# Side-chain changes in a minibinder against a nucleotidyltransferase domain protein

The starting design was a helical minibinder of 65 residues, modelled against a polymerase beta nucleotidyltransferase domain-containing protein from unclassified Elusimicrobiota.

Target sequence: MAKRQVSPREVIYRYVRLLEKKIHVDQVILFGSTSMEKIGVNSDIDLVVLSNDFKKMNFLKRLEFLSCTRGRKCISVAMDIIGYTKEEFSRLSKESMILSEVKRNGQVVWSR

Starting binder sequence: SRAQVRRELAIAEEAAEFFRERLRERGRPRVEAADVELIRLYLKGMGVSPATQRVLVREIVRELN

Modelled complex:
Amino acid sequence: MAKRQVSPREVIYRYVRLLEKKIHVDQVILFGSTSMEKIGVNSDIDLVVLSNDFKKMNFLKRLEFLSCTRGRKCISVAMDIIGYTKEEFSRLSKESMILSEVKRNGQVVWSR
Amino acid sequence: SRAQVRRELAIAEEAAEFFRERLRERGRPRVEAADVELIRLYLKGMGVSPATQRVLVREIVRELN
């Protein structure tokens, strides 16, 4: 059966355009067991958004912001979306096995 | 591993404080399914292991109720 989904690349670009109305996006990293071609199919998708504008938001406010943005323009995609500053991501990836794996094995799907 | 457990417990305490304040600001003290998802994402984003995430989510929800 043919898939009837917006392309994964277009989903990411639409999301970044929506984010950029409010923040300057430095990078978006796709992480987890999901490939780009599986975005929008029964899968857990982990996106990491890097932005130095997050230094002005505590971690919970970032989660709320990233979640609210995706729901209006992103088509039926269930995603775990987490935000860091570039400095936080660099530091936390040295302190956490999980974030080290994101840095090593994540796919950069958008970069400024 | 004793240091990792202490780190993850400290993260859970921080999460509980943030989510307690979130519930207070909302004026609805009851934890709902959307809150449980945000707690999970918080722990995941702070680098807590998946197995420990499940345990800590349950404990945080108990504390908030």
């Amino acid at each position: 059966m043919a898939k009837r989904q917006v392309s994964p690349r277009e989903v990411i670009y639409r999301y970044v355009r929506l984010l950029e109305k409010k923040i300057h996006v430095d990078q978006v990293i796709l992480f987890g067991s999901t490939s780009m071609e599986k975005i929008g199919v029964n899968s857990d998708i982990d996106l990491v958004v890097l932005s130095n504008d997050f230094k002005k938001m505590n971690f919970l406010k970032r989660l709320e912001f990233l979640s609210c943005t995706r729901g209006r323009k992103c088509i039926s995609v269930a995603m775990d979306i987490i935000g860091y500053t570039k400095e936080e991501f660099s530091r936390l990836s040295k302190e956490s096995m999980i974030l080290s794996e994101v840095k090593r094995n994540g796919q950069v799907v958008w970069s400024r | 591993s004793r240091a990792q457990v202490r780190r993850e417990l400290a993260i859970a305490e921080e999460a509980a404080e943030f989510f307690r304040e979130r519930l207070r600001e909302r004026g609805r003290p009851r934890v709902e399914a959307a809150d449980v998802e945000l707690i999970r994402l918080y722990l995941k984003g702070m680098g807590v292991s998946p197995a420990t995430q499940r345990v800590l989510v349950r404990e945080i929800v108990r504390e908030l109720n």

Nothing here was measured: the structures were predicted, and each effect on binding reflects a model's judgement of the interface.

The binder lay against the target along its first two helices. From helix 1, Phe19 and Arg22 rested on target Leu60, and Arg22 formed a salt bridge with target Glu64. From helix 2, Tyr42 and Met46 met target Phe59, while Leu41 sat against target Leu63 and Asp80.

Beside this hydrophobic patch lay an acidic one. Binder Lys44 paired with target Asp46 and Asp80 and leaned on Ile82. Target Asp80 also paired with binder Arg40 and had the like-charged binder Glu37 nearby. The backbone of binder Gly45 hydrogen-bonded to target Tyr84.

Each variant was made from and compared with the reference, the best design up to that point.

## Leu41Phe + Met46Ser

This variant ranked far worse than the starting design. The model could no longer place the binder reliably. Leu41 had fitted against target Leu63 and Asp80, and Met46 had covered target Phe59. Added bulk at one site or lost hydrophobic surface at the other could have been responsible.

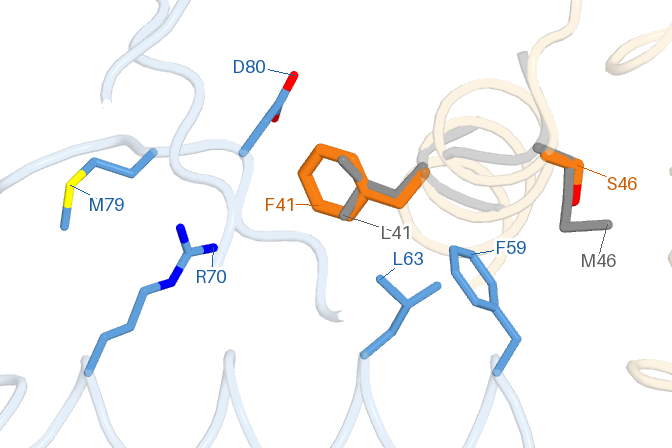
Leu41Phe + Met46Ser overlaid on the reference pose near target Phe59, Leu63 and Asp80, with old side chains gray, new ones orange and target residues blue. Throughout, dashed lines are the polar contacts of just the one model drawn; the discussion ignores those that don't recur across predictions.

## Leu38Ile + Tyr42Val

Together, these changes were predicted to weaken binding greatly. In the reference, Leu38 had grazed target Leu60 and Leu63, and Tyr42 had lain against target Phe59; the variant had no dependable binding mode. Valine lacks tyrosine's reach, and both new residues are beta-branched, which helices tend to disfavor. Either effect may have contributed.

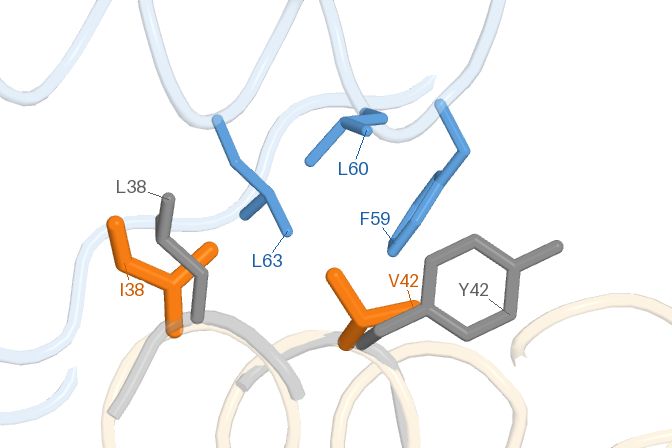
Leu38Ile + Tyr42Val overlaid on the reference pose, with target Phe59, Leu60 and Leu63.

## Ala34Ser

Ala34Ser gave a better predicted binder and became the reference. Neither alanine nor serine at this helix 2 position made lasting contact with the target. Farther along the helix, Tyr42 gained packing against target Leu63, and Lys44 against target Phe31. The benefit seemed indirect, perhaps a small adjustment in how the helix sat.

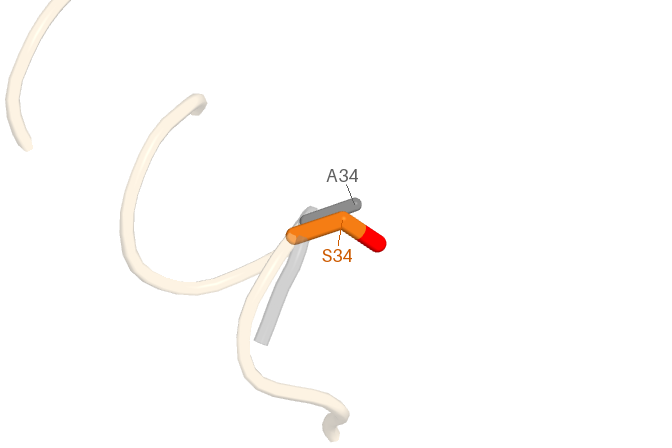
Ala34Ser, with no target residue close enough to draw.

## Arg22Tyr

This change was expected to hurt binding and was not kept. Tyrosine still rested on target Leu60 but could not reproduce arginine's salt bridge to target Glu64. The packing gained with Ala34Ser disappeared, as did that of binder Met46 on target Phe59. The charge pair may have helped hold the whole binder in position in this background.

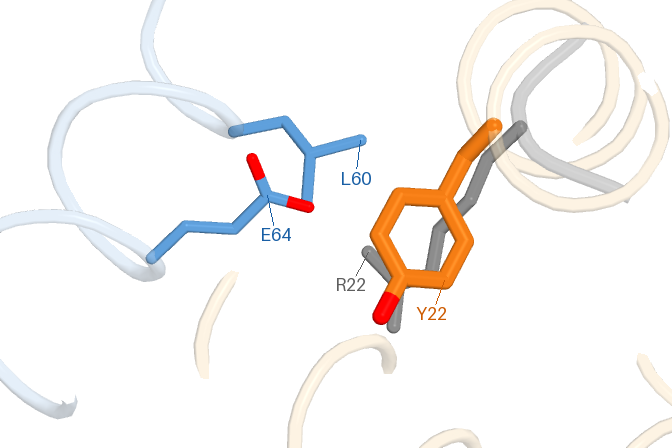
Arg22Tyr beside target Leu60 and Glu64.

## Phe19Arg

By the model, Phe19Arg was much less likely to bind. The phenyl ring had covered target Leu60, and with arginine no convincing complex emerged. A charged group was probably a poor partner for that leucine, since it would have to shed water with little in return.

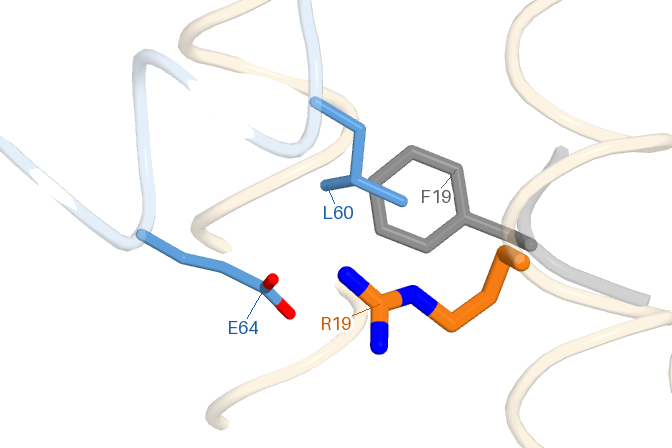
Phe19Arg overlaid on the reference pose, near target Leu60 and Glu64.

## Lys44Pro

Lys44Pro ranked far worse, and the binder's placement became uncertain. Lysine had offered its hydrocarbon stem to target Phe31 and Ile82 and its charged tip to target Asp46 and Asp80. Proline has neither the length nor the charge, and it may also have distorted helix 2.

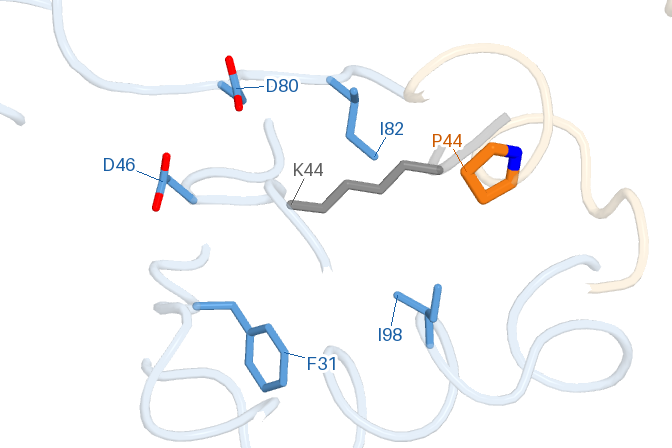
Lys44Pro with target Phe31, Asp46, Asp80 and Ile82.

## Glu14Gln + Arg22Tyr

The pair made a poorer predicted binder. Binder position 14 had no persistent target contact with either side chain. Tyr22 again kept target Leu60 and gave up the salt bridge to Glu64, and helix 2 lost the same packing as with Arg22Tyr alone. Glu14Gln offered no evident rescue.

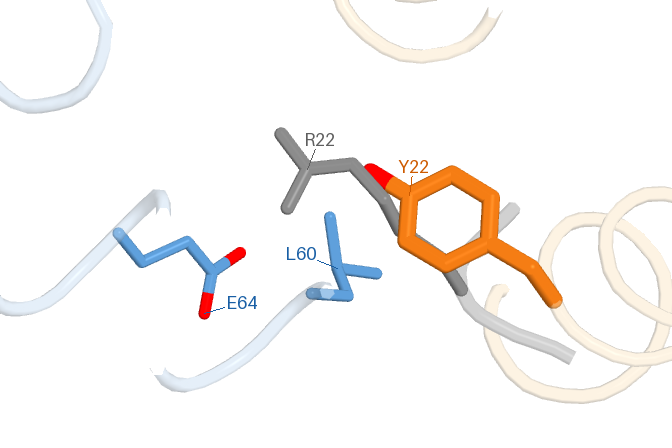
The Arg22Tyr change of this pair, with target Leu60 and Glu64.

## Phe19Arg + Lys44Asp

Predicted binding weakened sharply with this combination, and the model settled on no clear arrangement. Phe19Arg, which removed the ring from target Leu60, had already done as much alone. Asp44 would bring a negative charge to target Asp46 and Asp80, where lysine had formed salt bridges. That was probably unfavorable too, but its share could not be separated.

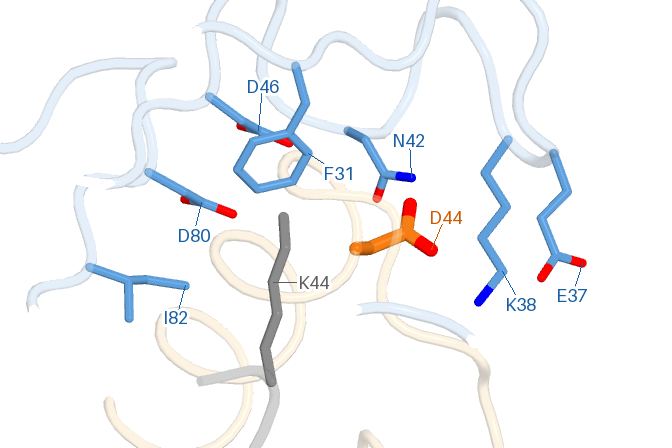
Lys44Asp overlaid on the reference pose, near target Phe31, Asp46, Asp80 and Ile82.

## Phe19His

Phe19His ranked worse than the reference. Histidine preserved the contact with target Leu60, although binder Lys44 lost its packing against target Phe31. A flat ring apparently did part of phenylalanine's job, but this smaller, more polar one seemed less suited to the leucine.

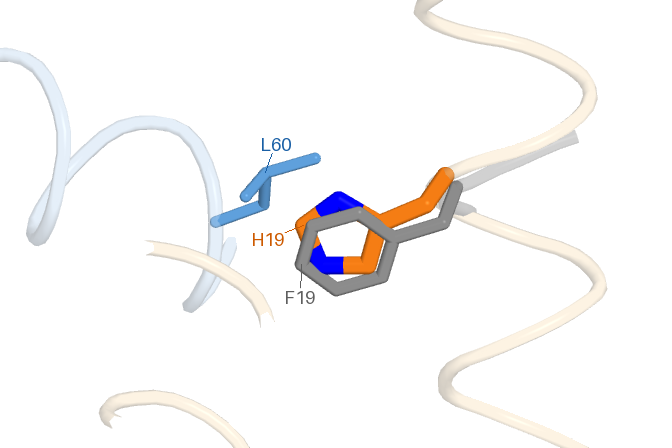
Phe19His beside target Leu60.

## Leu41Met

Methionine at position 41 was predicted to weaken binding. It kept leucine's contact with target Leu63 but not the one with Asp80. Binder Leu38 settled onto target Leu60, while Tyr42 lost target Leu63 and Lys44 lost target Phe31. Hydrophobicity alone seemed insufficient here, and leucine's compact, branched shape may have mattered.

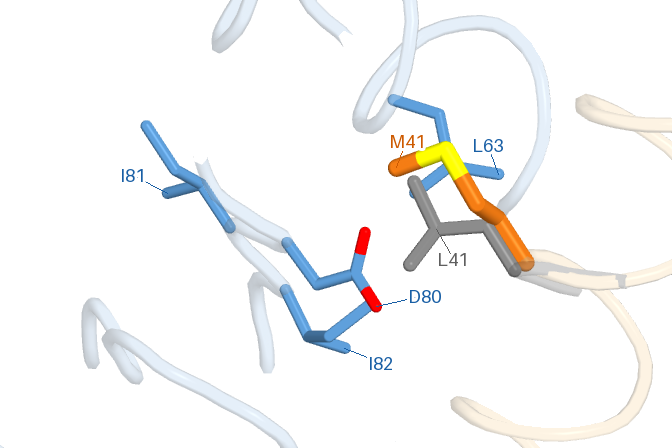
Leu41Met with target Leu63, Asp80, Ile81 and Ile82.

## Phe19Asn

This variant was a far poorer predicted binder, with no trustworthy pose. A short polar amide had replaced the ring over target Leu60. Taken with arginine and histidine, the result suggested that this site needed a broad nonpolar face, which histidine came closest to supplying.

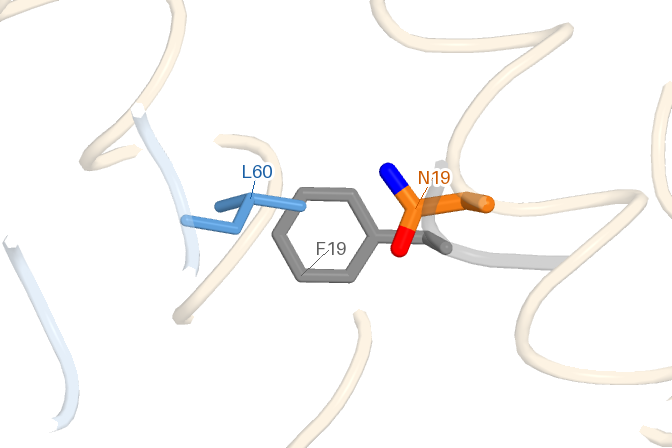
Phe19Asn near target Leu60.

## Leu41Gln

Leu41Gln was expected to hurt binding severely. The model could not dock the variant with confidence. Glutamine resembles methionine in length but ends in a polar amide, so the larger setback suggested that the space beside target Leu63 needed a nonpolar side chain, even with target Asp80 close by.

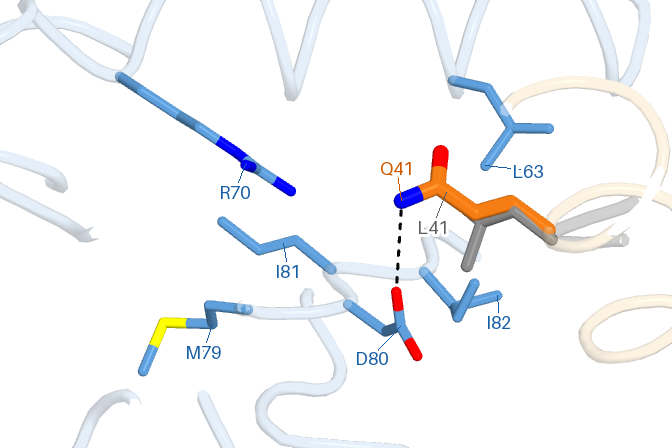
Leu41Gln with target Leu63, Asp80, Ile82 and their neighbors.

## Phe18Glu

Phe18Glu was predicted to strengthen binding greatly and joined Ala34Ser in the reference. The helix 1 phenylalanine had only brushed target Leu60. Glutamate made similarly light contact with target Asn58 and Leu60, and binder Leu38 now packed against that leucine.

These modest differences did not explain the size of the gain. One possibility is that a charged, helix-friendly residue suited the rim of the interface better than a large ring with little to cover.

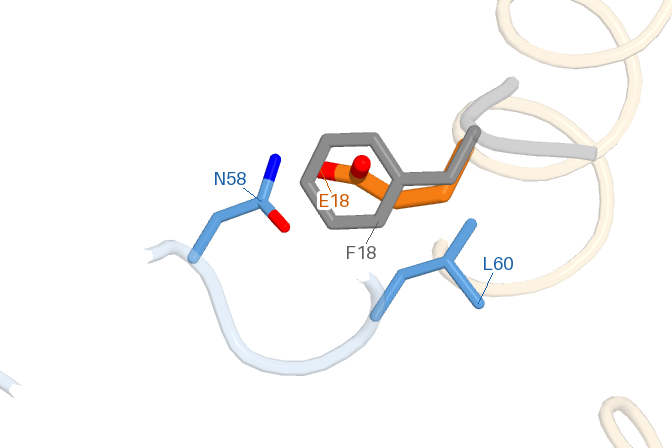
Phe18Glu beside target Asn58 and Leu60.

## Lys44Arg

Against the new reference, Lys44Arg ranked far worse and had no well-defined bound position. Lysine had paired with target Asp46 and Asp80 while touching Phe31 and Ile82. Arginine preserved the charge, so its larger tip may have been hard to accommodate in this particular sequence, though there were no reliable contacts to confirm that.

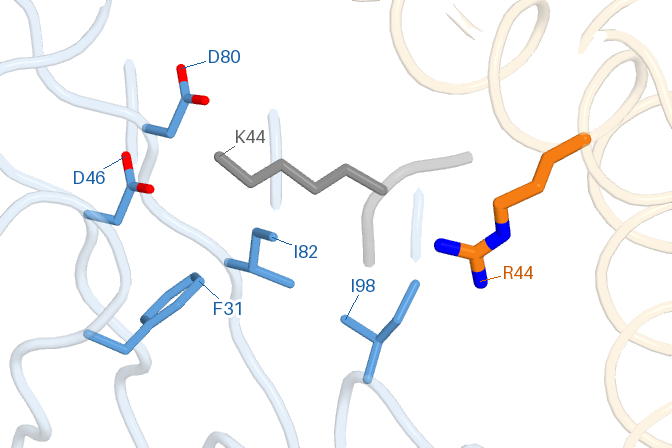
Lys44Arg overlaid on the reference pose, with target Phe31, Asp46, Asp80 and Ile82.

## Leu41Phe

On its own, Leu41Phe was much less likely to bind, by the model. The ring kept target Leu63 and Asp80 and also reached Ile81 and Ile82, and binder Glu37 no longer sat near the like charge of target Asp80. However, binder Lys44 lost its packing on target Phe31 and Ile82. The ring may have crowded its neighbor, so touching more of the target did not amount to a better fit.

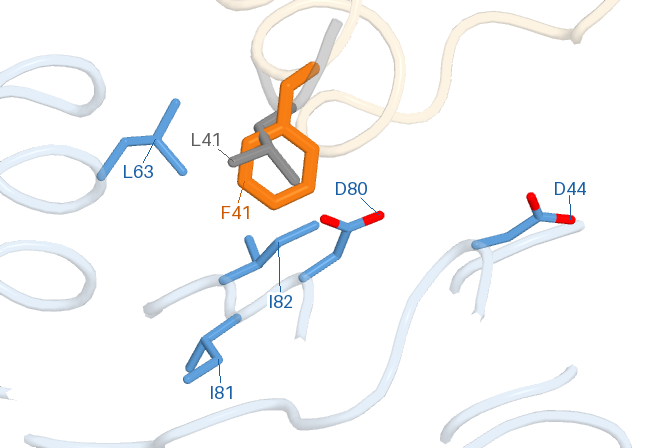
Leu41Phe with target Leu63, Asp80, Ile81 and Ile82.

## Arg7Met

Arg7Met left predicted binding about the same and was not carried forward. This helix 1 arginine had only skimmed target Glu95, and methionine made no regular contact. That peripheral interaction appeared to contribute little.

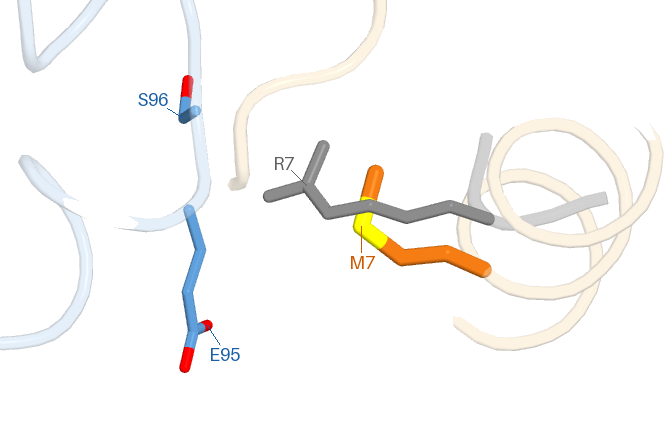
Arg7Met near target Glu95 and Ser96.

## Arg22Tyr + Lys44Arg

This variant ranked about level with the reference, which stayed in place. Tyr22 retained packing on target Leu60 and Glu64, with a hydrogen bond to Glu64 replacing the salt bridge. Arg44 reproduced lysine's contacts with target Phe31, Asp46, Asp80 and Ile82. Elsewhere, binder Arg26 formed a salt bridge with target Glu64, Leu41 reached target Ile82, and Glu37 was no longer close to target Asp80.

Each change had ranked worse alone, although Arg22Tyr had been tried before Phe18Glu was present. Arg26 may have compensated by taking over the charge pairing, but the contacts did not show why Arg44 was now tolerated.

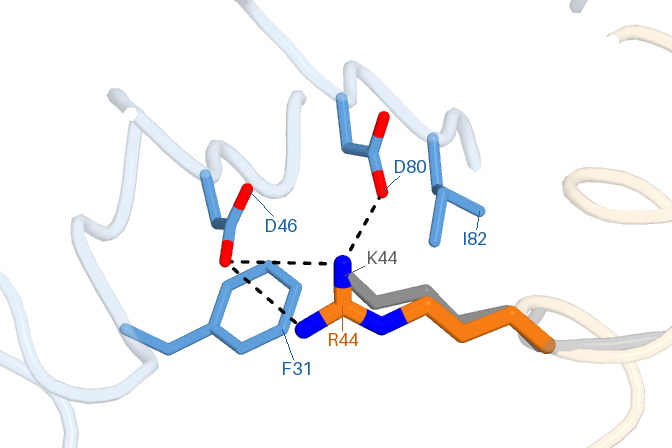
The Lys44Arg change of this pair, with target Phe31, Asp46, Asp80 and Ile82.

## Arg26His + Lys44Arg

These changes were expected to help binding, and both entered the reference. Arg26 had made no stable target contact, whereas His26 lightly touched target Glu64. Arg44 kept the salt bridges to target Asp46 and Asp80 and the packing on Phe31. It lost target Ile82, which binder Leu41 picked up.

Since Lys44Arg alone had ranked far worse, Arg26His made the difference when Arg44 was present, though its faint contact did not explain how. Arg26His was never tried alone, so whether Arg44 added anything remained open.

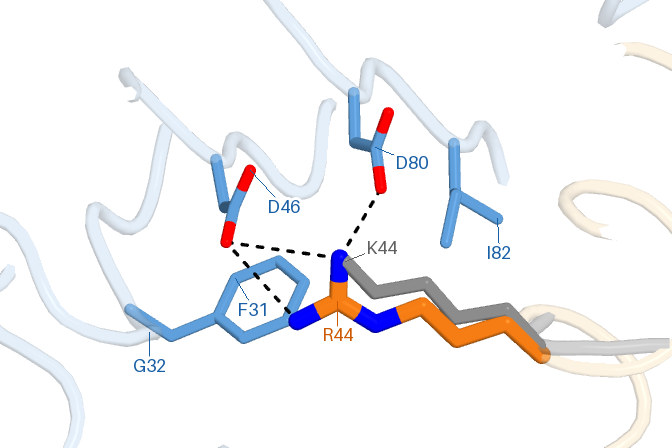
Lys44Arg in this variant, with target Phe31, Gly32, Asp46, Asp80 and Ile82.

## The final design

The best design carried Phe18Glu + Arg26His + Ala34Ser + Lys44Arg. It ranked far better than the start, and its interface was predicted with confidence.

Final binder sequence: SRAQVRRELAIAEEAAEEFRERLREHGRPRVEASDVELIRLYLRGMGVSPATQRVLVREIVRELN

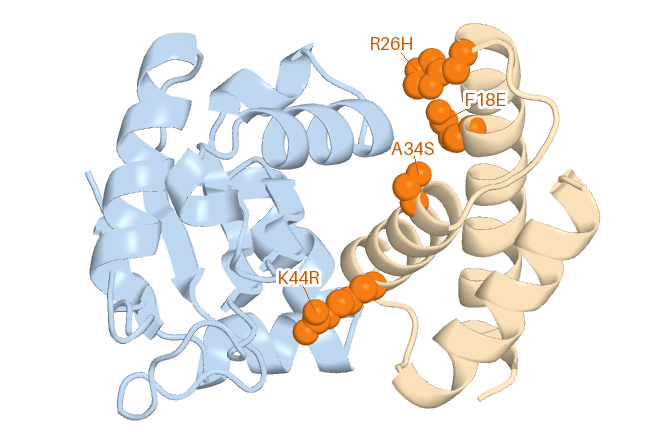
The final complex, with the target pale blue, the binder pale orange and side chains that differ from the start as orange spheres.

## What the predictions favored for this target

The predictions favored nonpolar cover for target Phe59, Leu60 and Leu63. Binder position 19 did best with a hydrophobic aromatic ring, and position 41 with leucine rather than a bulkier, more flexible or polar side chain. Binder Leu38, Tyr42 and Met46 completed this surface, though they were changed only in pairs.

Around that core, the favored design matched the target's charges: Arg22 with target Glu64, Glu25 with target Lys61, Arg40 with target Asp80, and a long cationic residue at 44 with target Asp46 and Asp80. Lysine served there, and arginine did so only alongside Arg22Tyr or Arg26His. The backbones of binder Gly45 and Gly47 hydrogen-bonded to target Tyr84 and Ser96, respectively, and binder Pro50 rested on target Ile98, though none of these was varied.

At the margins, the predictions favored glutamate at binder position 18, serine at 34, and histidine at 26 together with Arg44. They disfavored polar or charged residues at 19, every replacement tried at 41, proline and probably aspartate at 44, and leaving target Glu64 without a positive partner.